# Tuning a nanobody against a thioredoxin domain

The target is a thioredoxin domain-containing protein from candidate division MSBL1, possibly one domain of a longer chain. The site is mostly loops, around the tryptophan and first cysteine of its thioredoxin motif.

Target: MDDTVELNDKNFVEEVLEHDGPVFVDFWGSWCTACQQMEPVVTELEKKYDGEEIKIGHLNIDKNPQISSKYEIEETPTHILFENGEVVERQMGAMAKRQLEKMFQKVLDG

Starting nanobody (VHH): QVQLQESGGGLVQAGGSLRLSCAASGTSTDIDIMGWYRQAPGKERELVASIDFDGTTKYADSVKGRFTISRDNAKNTVYLQMNSLKPEDTAVYYCAVAMQGEDTFYAFKLYWGQGTQVTVSS

Folding the sequences together gives this model.
């Protein structure tokens, strides 16, 4: 139901690093037109994988310098998969739906 | 790689004015959006003003009517004129610029300055 969360510098540790299970994080920016193009793709995948064991979060890099700097987000969109507090995959730039699904399947298969 | 050099910050009395400048170097391509963010201690970093290449501006509600953003495209420089300053404007001001990468046209590159302190005393 609510597997999607708005992430920020204050809640990232609790919602992502301490989460039991995989977390997919969409790093986006307010000035990022490519991020706007990715929104429908990410939303579709949120619906498709609703009820699966993957948590999805979004983090605005403009407003959240601490986490953005920690993970060295230099371009948006950037998508990072976390598991057990560790980065397990990282992809920069807008991606086709199929490429995002490969990221999801990697952690659901593992 | 794009480098940003901010200037113009400092200490000013309430009701005073400051002008911030930020020059971008390390690129010969047009910069899509230039602007200013600010962050006070314990607060979220917030947009102050932005200006795109065509001159379209956006302002935070808290600064409308007091701050004016402008840019010089030939110099890749953005300016923020800050008038009628209030103690609430005290923050580190960060220049930011954004551009689409030519090699990855579906990626958005965002560059940040190191920040310049603005302190408004009552």

Numbering runs sequentially along each chain, with no antibody scheme. Every structure and binding effect here comes from computation, not experiment.

At the start, nanobody CDR and framework residues surround target W31, the framework meets target D62, K63 and P65, and CDR3 runs past target E75, T76 and A94. All changes are in the nanobody, and the starting sequence is the first lead.

## 1. T104F/Y106G/K109R

In CDR3, T104 grazes target E75, Y106 rests on target A94 with a backbone hydrogen bond, and K109 lies against target E75. Predicted affinity is about unchanged, so the current lead stays. R109 gains a salt bridge to target E75 and L110 a backbone bond to target E74, while G106 loses the old contact and F104 finds no lasting partner. Gains and losses may cancel.

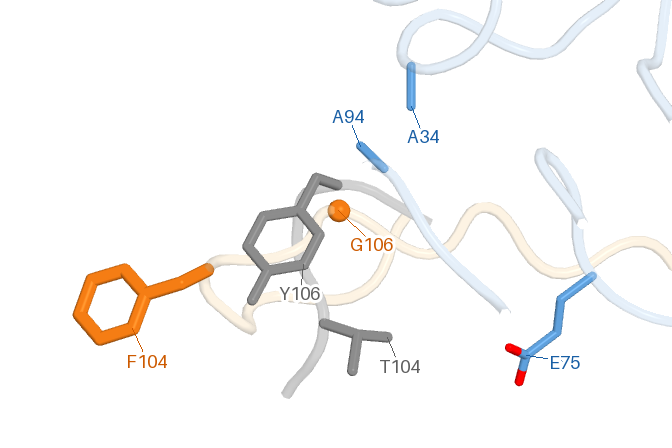
Y106G and T104F near target A34, E75 and A94, with old side chains gray, new ones orange and target residues blue. Dashes in these pictures mark polar contacts in a single prediction; some don't hold up in repeat predictions, and the text doesn't count them.

## 2. A96P/F108Y/L110V

All three CDR3 residues touch target W31. F108 also meets target C32 and pairs its backbone with target T76, while L110 reaches target I61. The design scores below the current lead. It has no reliable placement on the target, so contacts cannot show why, though proline may disturb the strand entering CDR3.

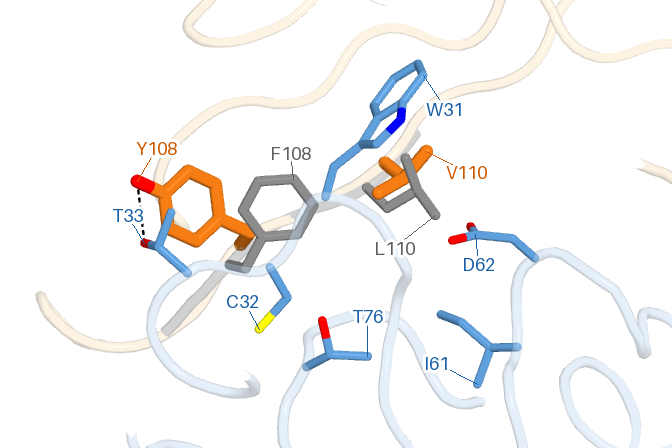
F108Y and L110V beside target W31, C32, I61 and T76.

## 3. A98Y/A107G

In CDR3, A98 sits against target W31 and A107 against target E75. This pair is predicted to bind more weakly. The modelled complex is uncertain, and neither the added ring nor the freer backbone can be blamed alone.

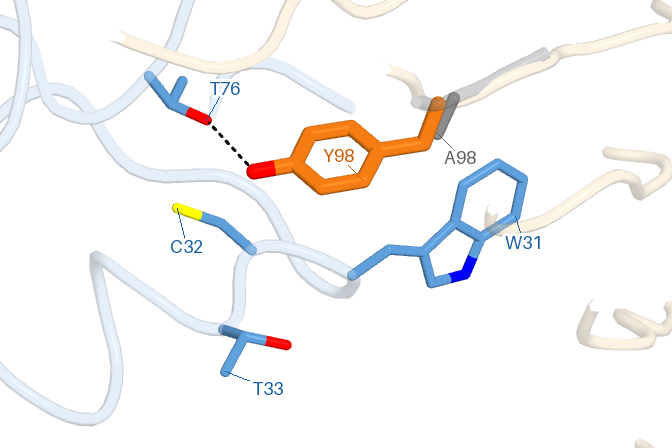
A98Y near target W31, C32 and T76.

## 4. I33A/Y106G

I33 in CDR1 leans on target W31, and Y106 holds target A94. Predicted affinity is lower, with no dependable binding geometry. Trimming two contacting side chains at once may remove too much support from this version of the interface.

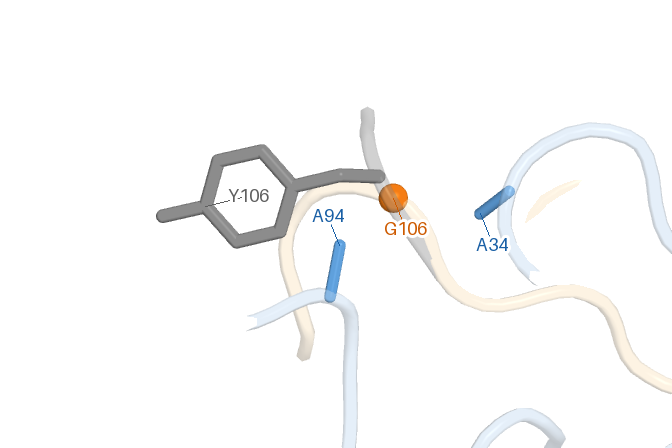
Y106G near target A34 and A94.

## 5. D52S/F108V

D52 in CDR2 has no lasting target contact, while F108 touches target W31 and C32. The design is predicted to bind more tightly and becomes the current lead. V108 gives up target W31 but keeps target C32 and the backbone bond to target T76; S52 remains unengaged. Valine favors an extended backbone, which may suit that bond, but removing a negative charge near an acidic target could also help.

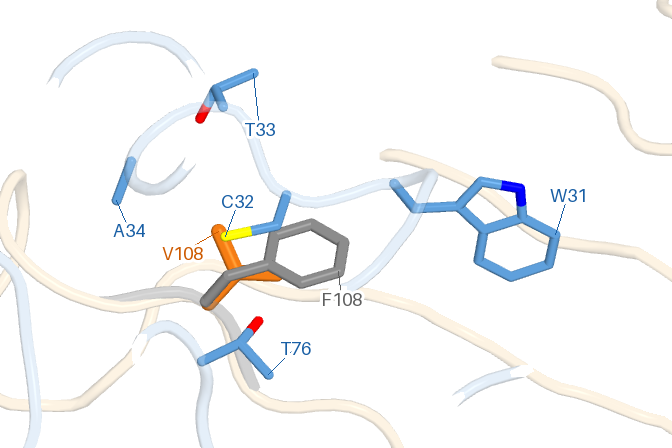
F108V beside target W31, C32 and T76.

## 6. G35S/E102R

G35 in CDR1 brushes target W31, and E102 in CDR3 brushes target E75. The result scores below the current lead and cannot be placed with confidence. Arginine looks complementary to glutamate, but serine may crowd the tryptophan; their effects cannot be separated.

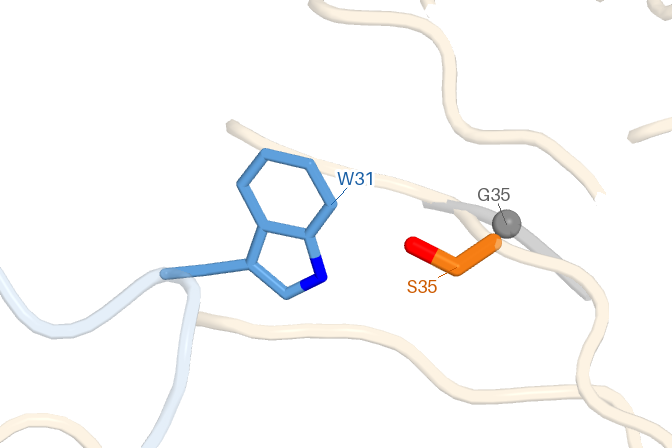
G35S next to target W31.

## 7. I33A/T104F

I33 contacts target W31, whereas T104 has no consistent partner. Predicted binding is weaker, and the orientation is unresolved. I33A is shared with design 4, but it has company both times.

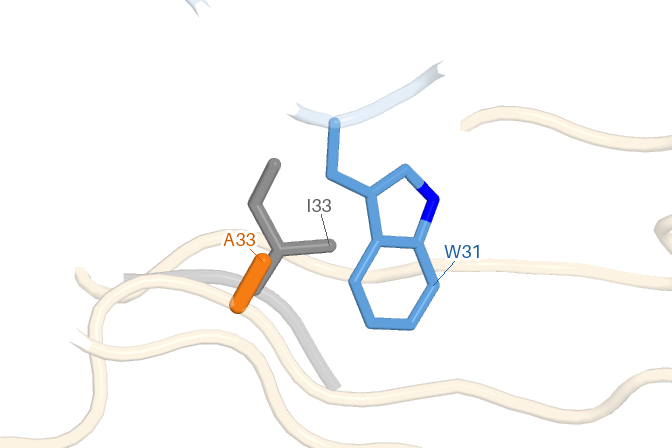
I33A next to target W31.

## 8. M34A/V108L

M34 in CDR1 only skims target W31; V108 holds target C32 and T76. Predicted affinity is far lower, with no trustworthy complex to inspect. This methionine usually points into a nanobody's core, so shortening it may unsettle CDR1, though leucine may also fit poorly.

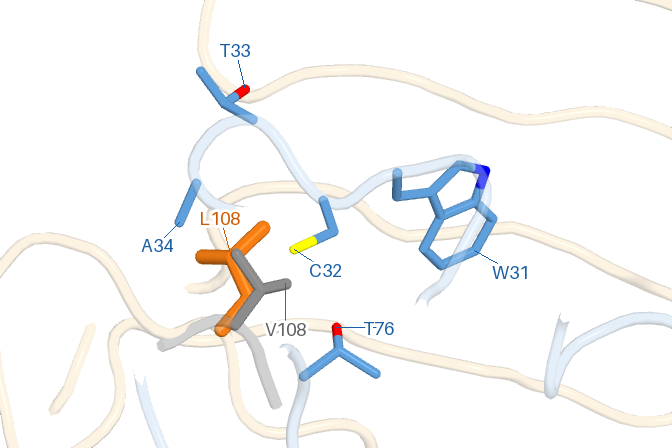
V108L beside target W31, C32 and T76.

## 9. S50T/Y106N

S50 in CDR2 lies against target W31, and Y106 bonds through its backbone to target A94. The design is predicted to bind more weakly. No clear arrangement emerges, although threonine's extra methyl could be awkward beside the tryptophan.

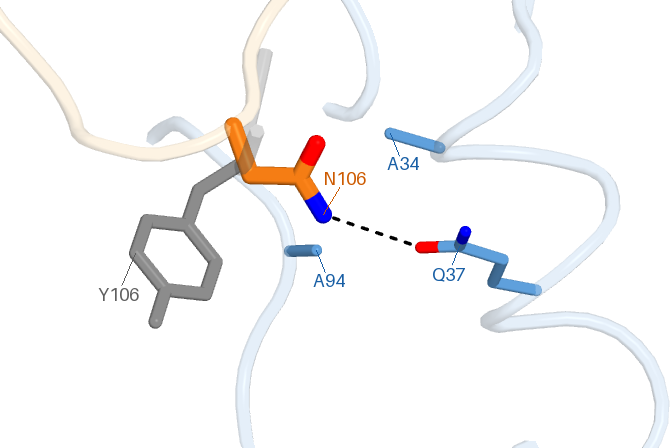
Y106N near target A34, Q37 and A94.

## 10. V108I/K109M

V108 touches target C32, while K109 now forms a salt bridge with target E74 and rests on target E75. This design scores below the current lead, and its placement is uncertain. Uncharged methionine cannot keep the salt bridge, a plausible cost, though isoleucine may contribute.

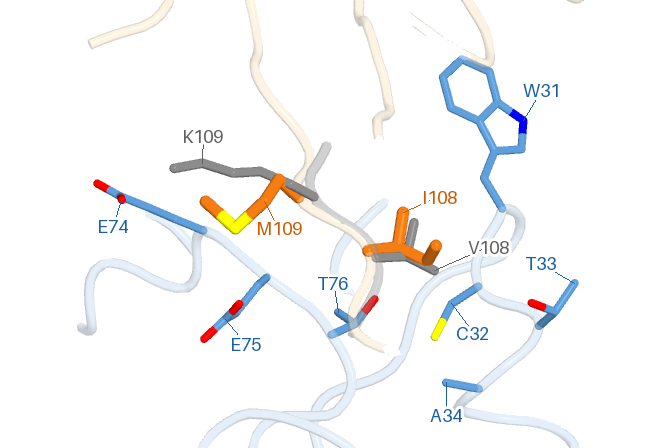
V108I and K109M near target C32, E74, E75 and T76.

## 11. A98Y/K109R/L110I

A98 touches target W31 and K109 pairs with target E74. L110 contacts target W31 and I61, with a backbone bond to target E74. Predicted affinity is higher, and all three changes carry forward.

Y98 lies against target W31 and hydrogen-bonds to target D62, a bond that framework Y37 gives up. R109 keeps the salt bridge. I110 retains the backbone bond and target I61, trading target W31 for E75 and T76. Tyrosine offers a ring for the tryptophan and a hydroxyl for the aspartate, but design 3 suggests its value depends on its neighbors.

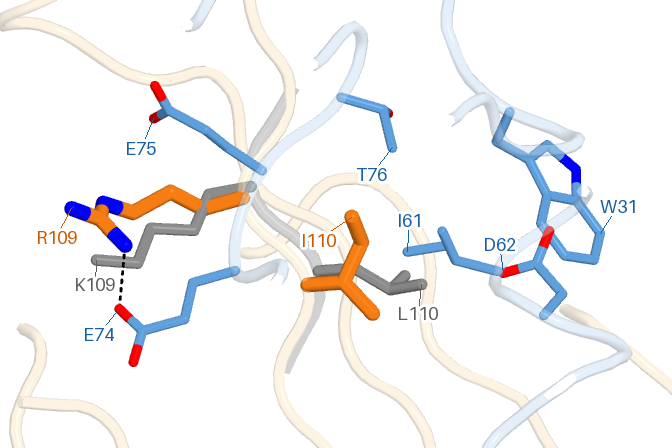
L110I and K109R near target I61, E74, E75 and T76.

## 12. F105M/I110L

F105 in CDR3 has no stable contact here, while I110 nestles against target I61, E75 and T76. The design is predicted to bind much more weakly, without a credible docked structure. Leucine branches farther from the backbone and may fit less well, or F105 may help shape the loop.

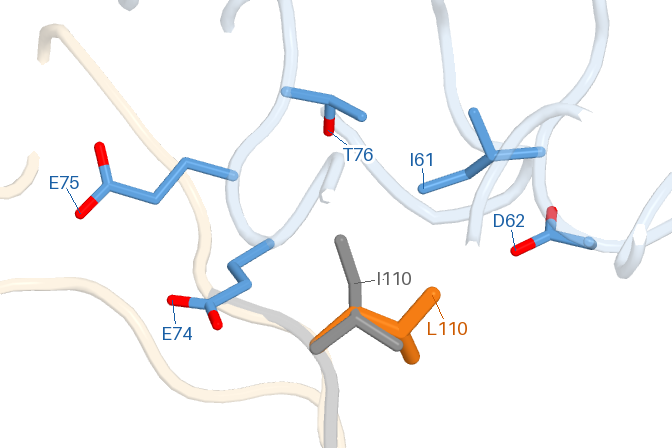
I110L beside target I61, E74, E75 and T76.

## 13. Y98H/R109K

Y98 engages target W31 and D62, and R109 pairs with target E74. Predicted affinity is far lower. H98 keeps the tryptophan contact and the hydrogen bond but lies less closely against target D62. K109 loses the salt bridge and only grazes target E74 and E75. Lysine made that bridge in an earlier lead, so the shorter pair may simply suit the present arrangement less well.

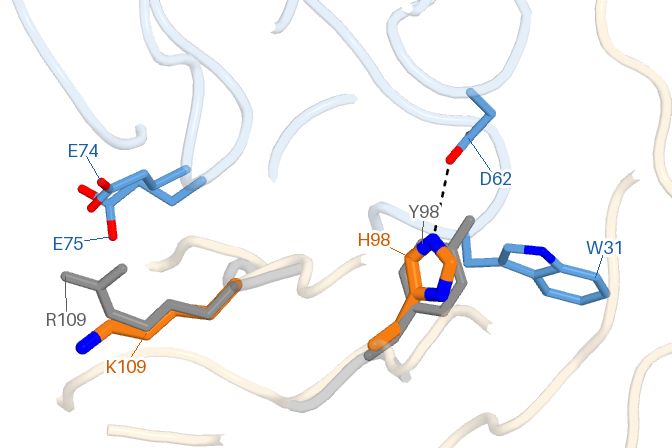
Y98H and R109K near target W31, D62, E74 and E75.

## 14. V108Q/I110V

V108 contacts target C32, and I110 covers target I61, E75 and T76. The design scores level with the current lead, which is kept. Q108 touches target W31 and C32 and hydrogen-bonds to their backbone, while V110 loses its side-chain contacts. Both keep their backbone bonds to target T76 and E74, respectively. New polar contacts may offset the lost packing.

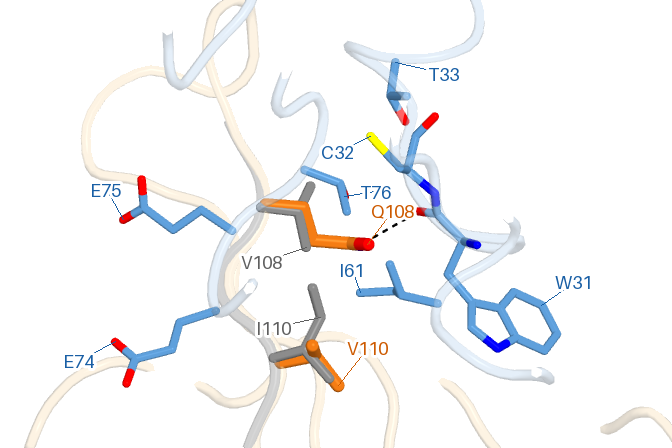
V108Q and I110V near target W31, C32, I61 and E74.

## 15. G101S/A107G

In CDR3, G101 has no regular partner and A107 rests on target E75. This pair is predicted to bind more tightly and becomes the current lead.

S101 and the unchanged T104 both hydrogen-bond to target E75, and T104 also reaches target M92. G107 just skims target T76 and G93, and Y106 loses its backbone bond to target A94. Removing the methyl may let the loop resettle with two hydroxyls facing the glutamate.

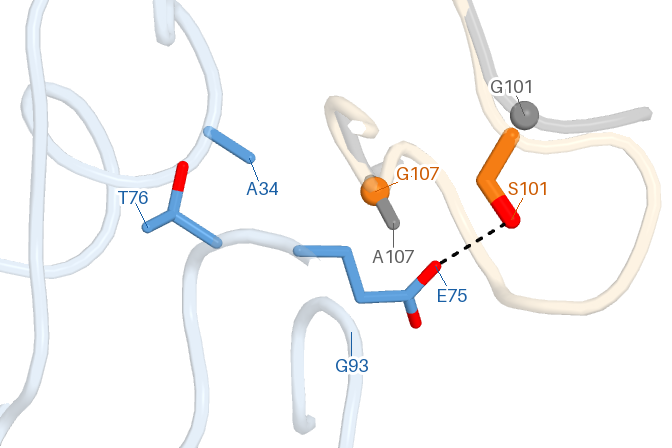
A107G and G101S near target E75, T76 and G93.

## 16. I33A/D103R/Y106G

I33 contacts target W31. In CDR3, D103 has no lasting partner, and Y106 now only brushes target A34, T76, P77 and A94. The design scores above the current lead and replaces it.

A33 still touches target W31, where S52 joins in and framework L47 drops away. T104 gains target G93, G106 remains marginal, and R103 makes no persistent contact. I33A/Y106G scored lower in design 4, so either the remodelled interface accommodates that pair or the charge reversal helps near an acidic surface.

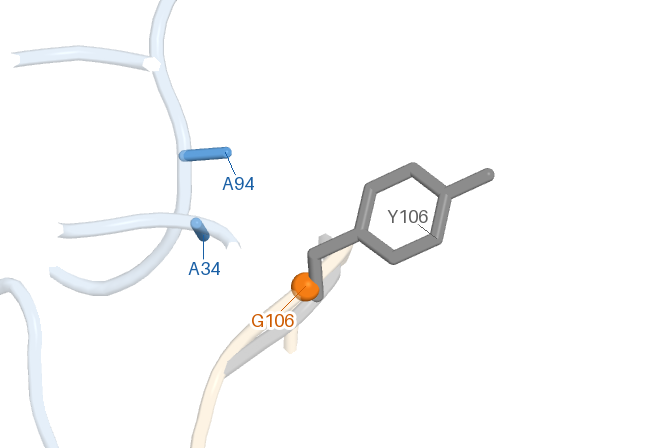
Y106G near target A34 and A94.

## 17. S50T/G107S

S50 touches target W31, and G107 passes lightly over target E75, T76, P77 and G93. Predicted affinity is lower. T50 keeps its contact, S107 presses on target E75, and R109 gains a salt bridge there. However, T104 no longer lies against that glutamate, and F105 loses a backbone bond it has been making to target A94. A side chain at 107 may displace the loop, though S50T also appears in the weaker design 9.

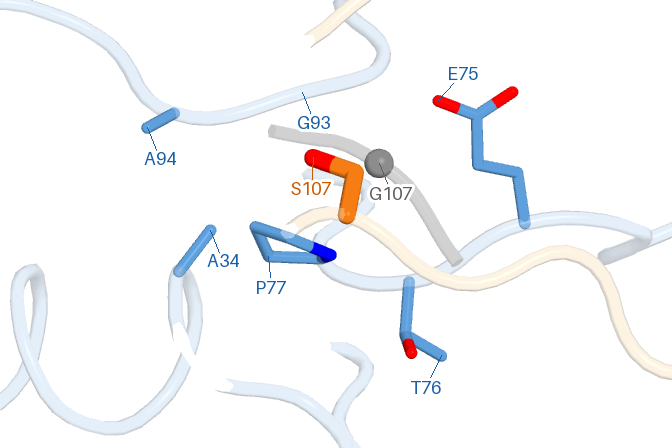
G107S near target E75, T76, G93 and A94.

## 18. T29S/T104F

T29 in CDR1 has no consistent contact; T104 hydrogen-bonds to target E75 and touches target M92 and G93. The design is predicted to bind more weakly. Neither new residue holds on to the target. Losing the threonine hydroxyl is the likely cost, which fits the level result in design 1, where T104 had little to lose.

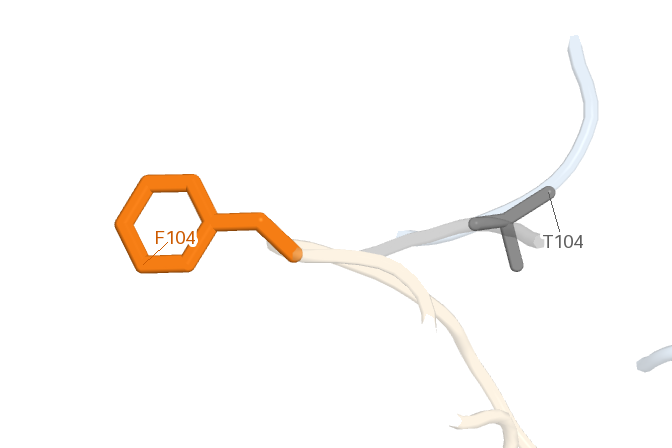
T104F with the old binder overlaid on the new pose, and no target residue near enough to draw.

## 19. S50V/F105I/I110L

S50 touches target W31, and F105 rests on and backbone-bonds to target A94. I110 contacts target I61 and E75. This design scores far below the current lead. V50 leaves the tryptophan, I105 keeps only the backbone bond, and L110 loses target E75. Y37 and Y98 also lose target S30. The loosening is widespread, so no single change can be blamed.

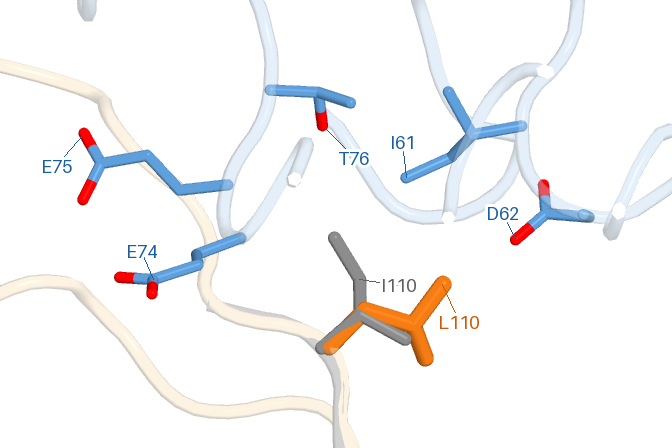
I110L beside target I61, E74 and E75.

## What this target wants from a binder

The best is design 16, with predicted affinity far higher than the start and a confidently modelled interface. It carries I33A/D52S/A98Y/G101S/D103R/Y106G/A107G/F108V/K109R/L110I.

Final nanobody: QVQLQESGGGLVQAGGSLRLSCAASGTSTDIDAMGWYRQAPGKERELVASISFDGTTKYADSVKGRFTISRDNAKNTVYLQMNSLKPEDTAVYYCAVYMQSERTFGGVRIYWGQGTQVTVSS

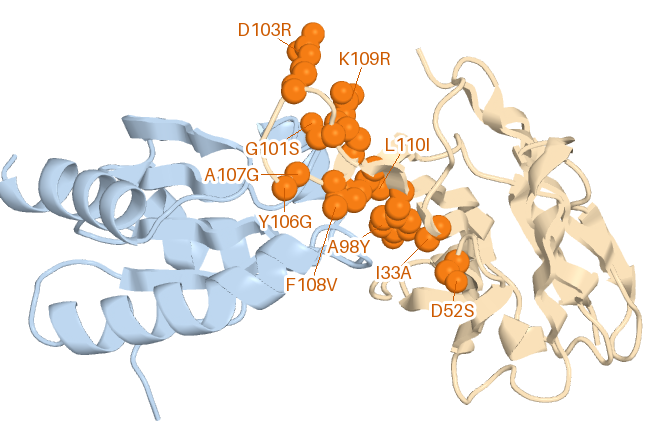
The final complex, with the target pale blue, the nanobody pale orange and side chains that differ from the start as orange spheres.

The predictions favor surrounding target W31 with small residues at nanobody positions 33, 50 and 52, plus a tyrosine at 98 that also bonds to target D62. Framework Y37, E44, R45 and W112 cover target D62, K63 and P65.

Along CDR3, they favor backbone bonds from F105, V108 and I110 to target A94, T76 and E74, respectively. Valine suits 108 and isoleucine suits 110, although glutamine and valine there score about as well when paired. The target's glutamates call for arginine at 109 facing E74 and hydroxyls at 101 and 104 facing E75, with glycine at 107 probably leaving room.

Lower-scoring designs argue against a larger residue at 50, a ring replacing the engaged T104, loss of the charge at 109, or a return to leucine at 110. Every change was tested with others, and several fared differently as the lead evolved, so these preferences apply to the interface as a set.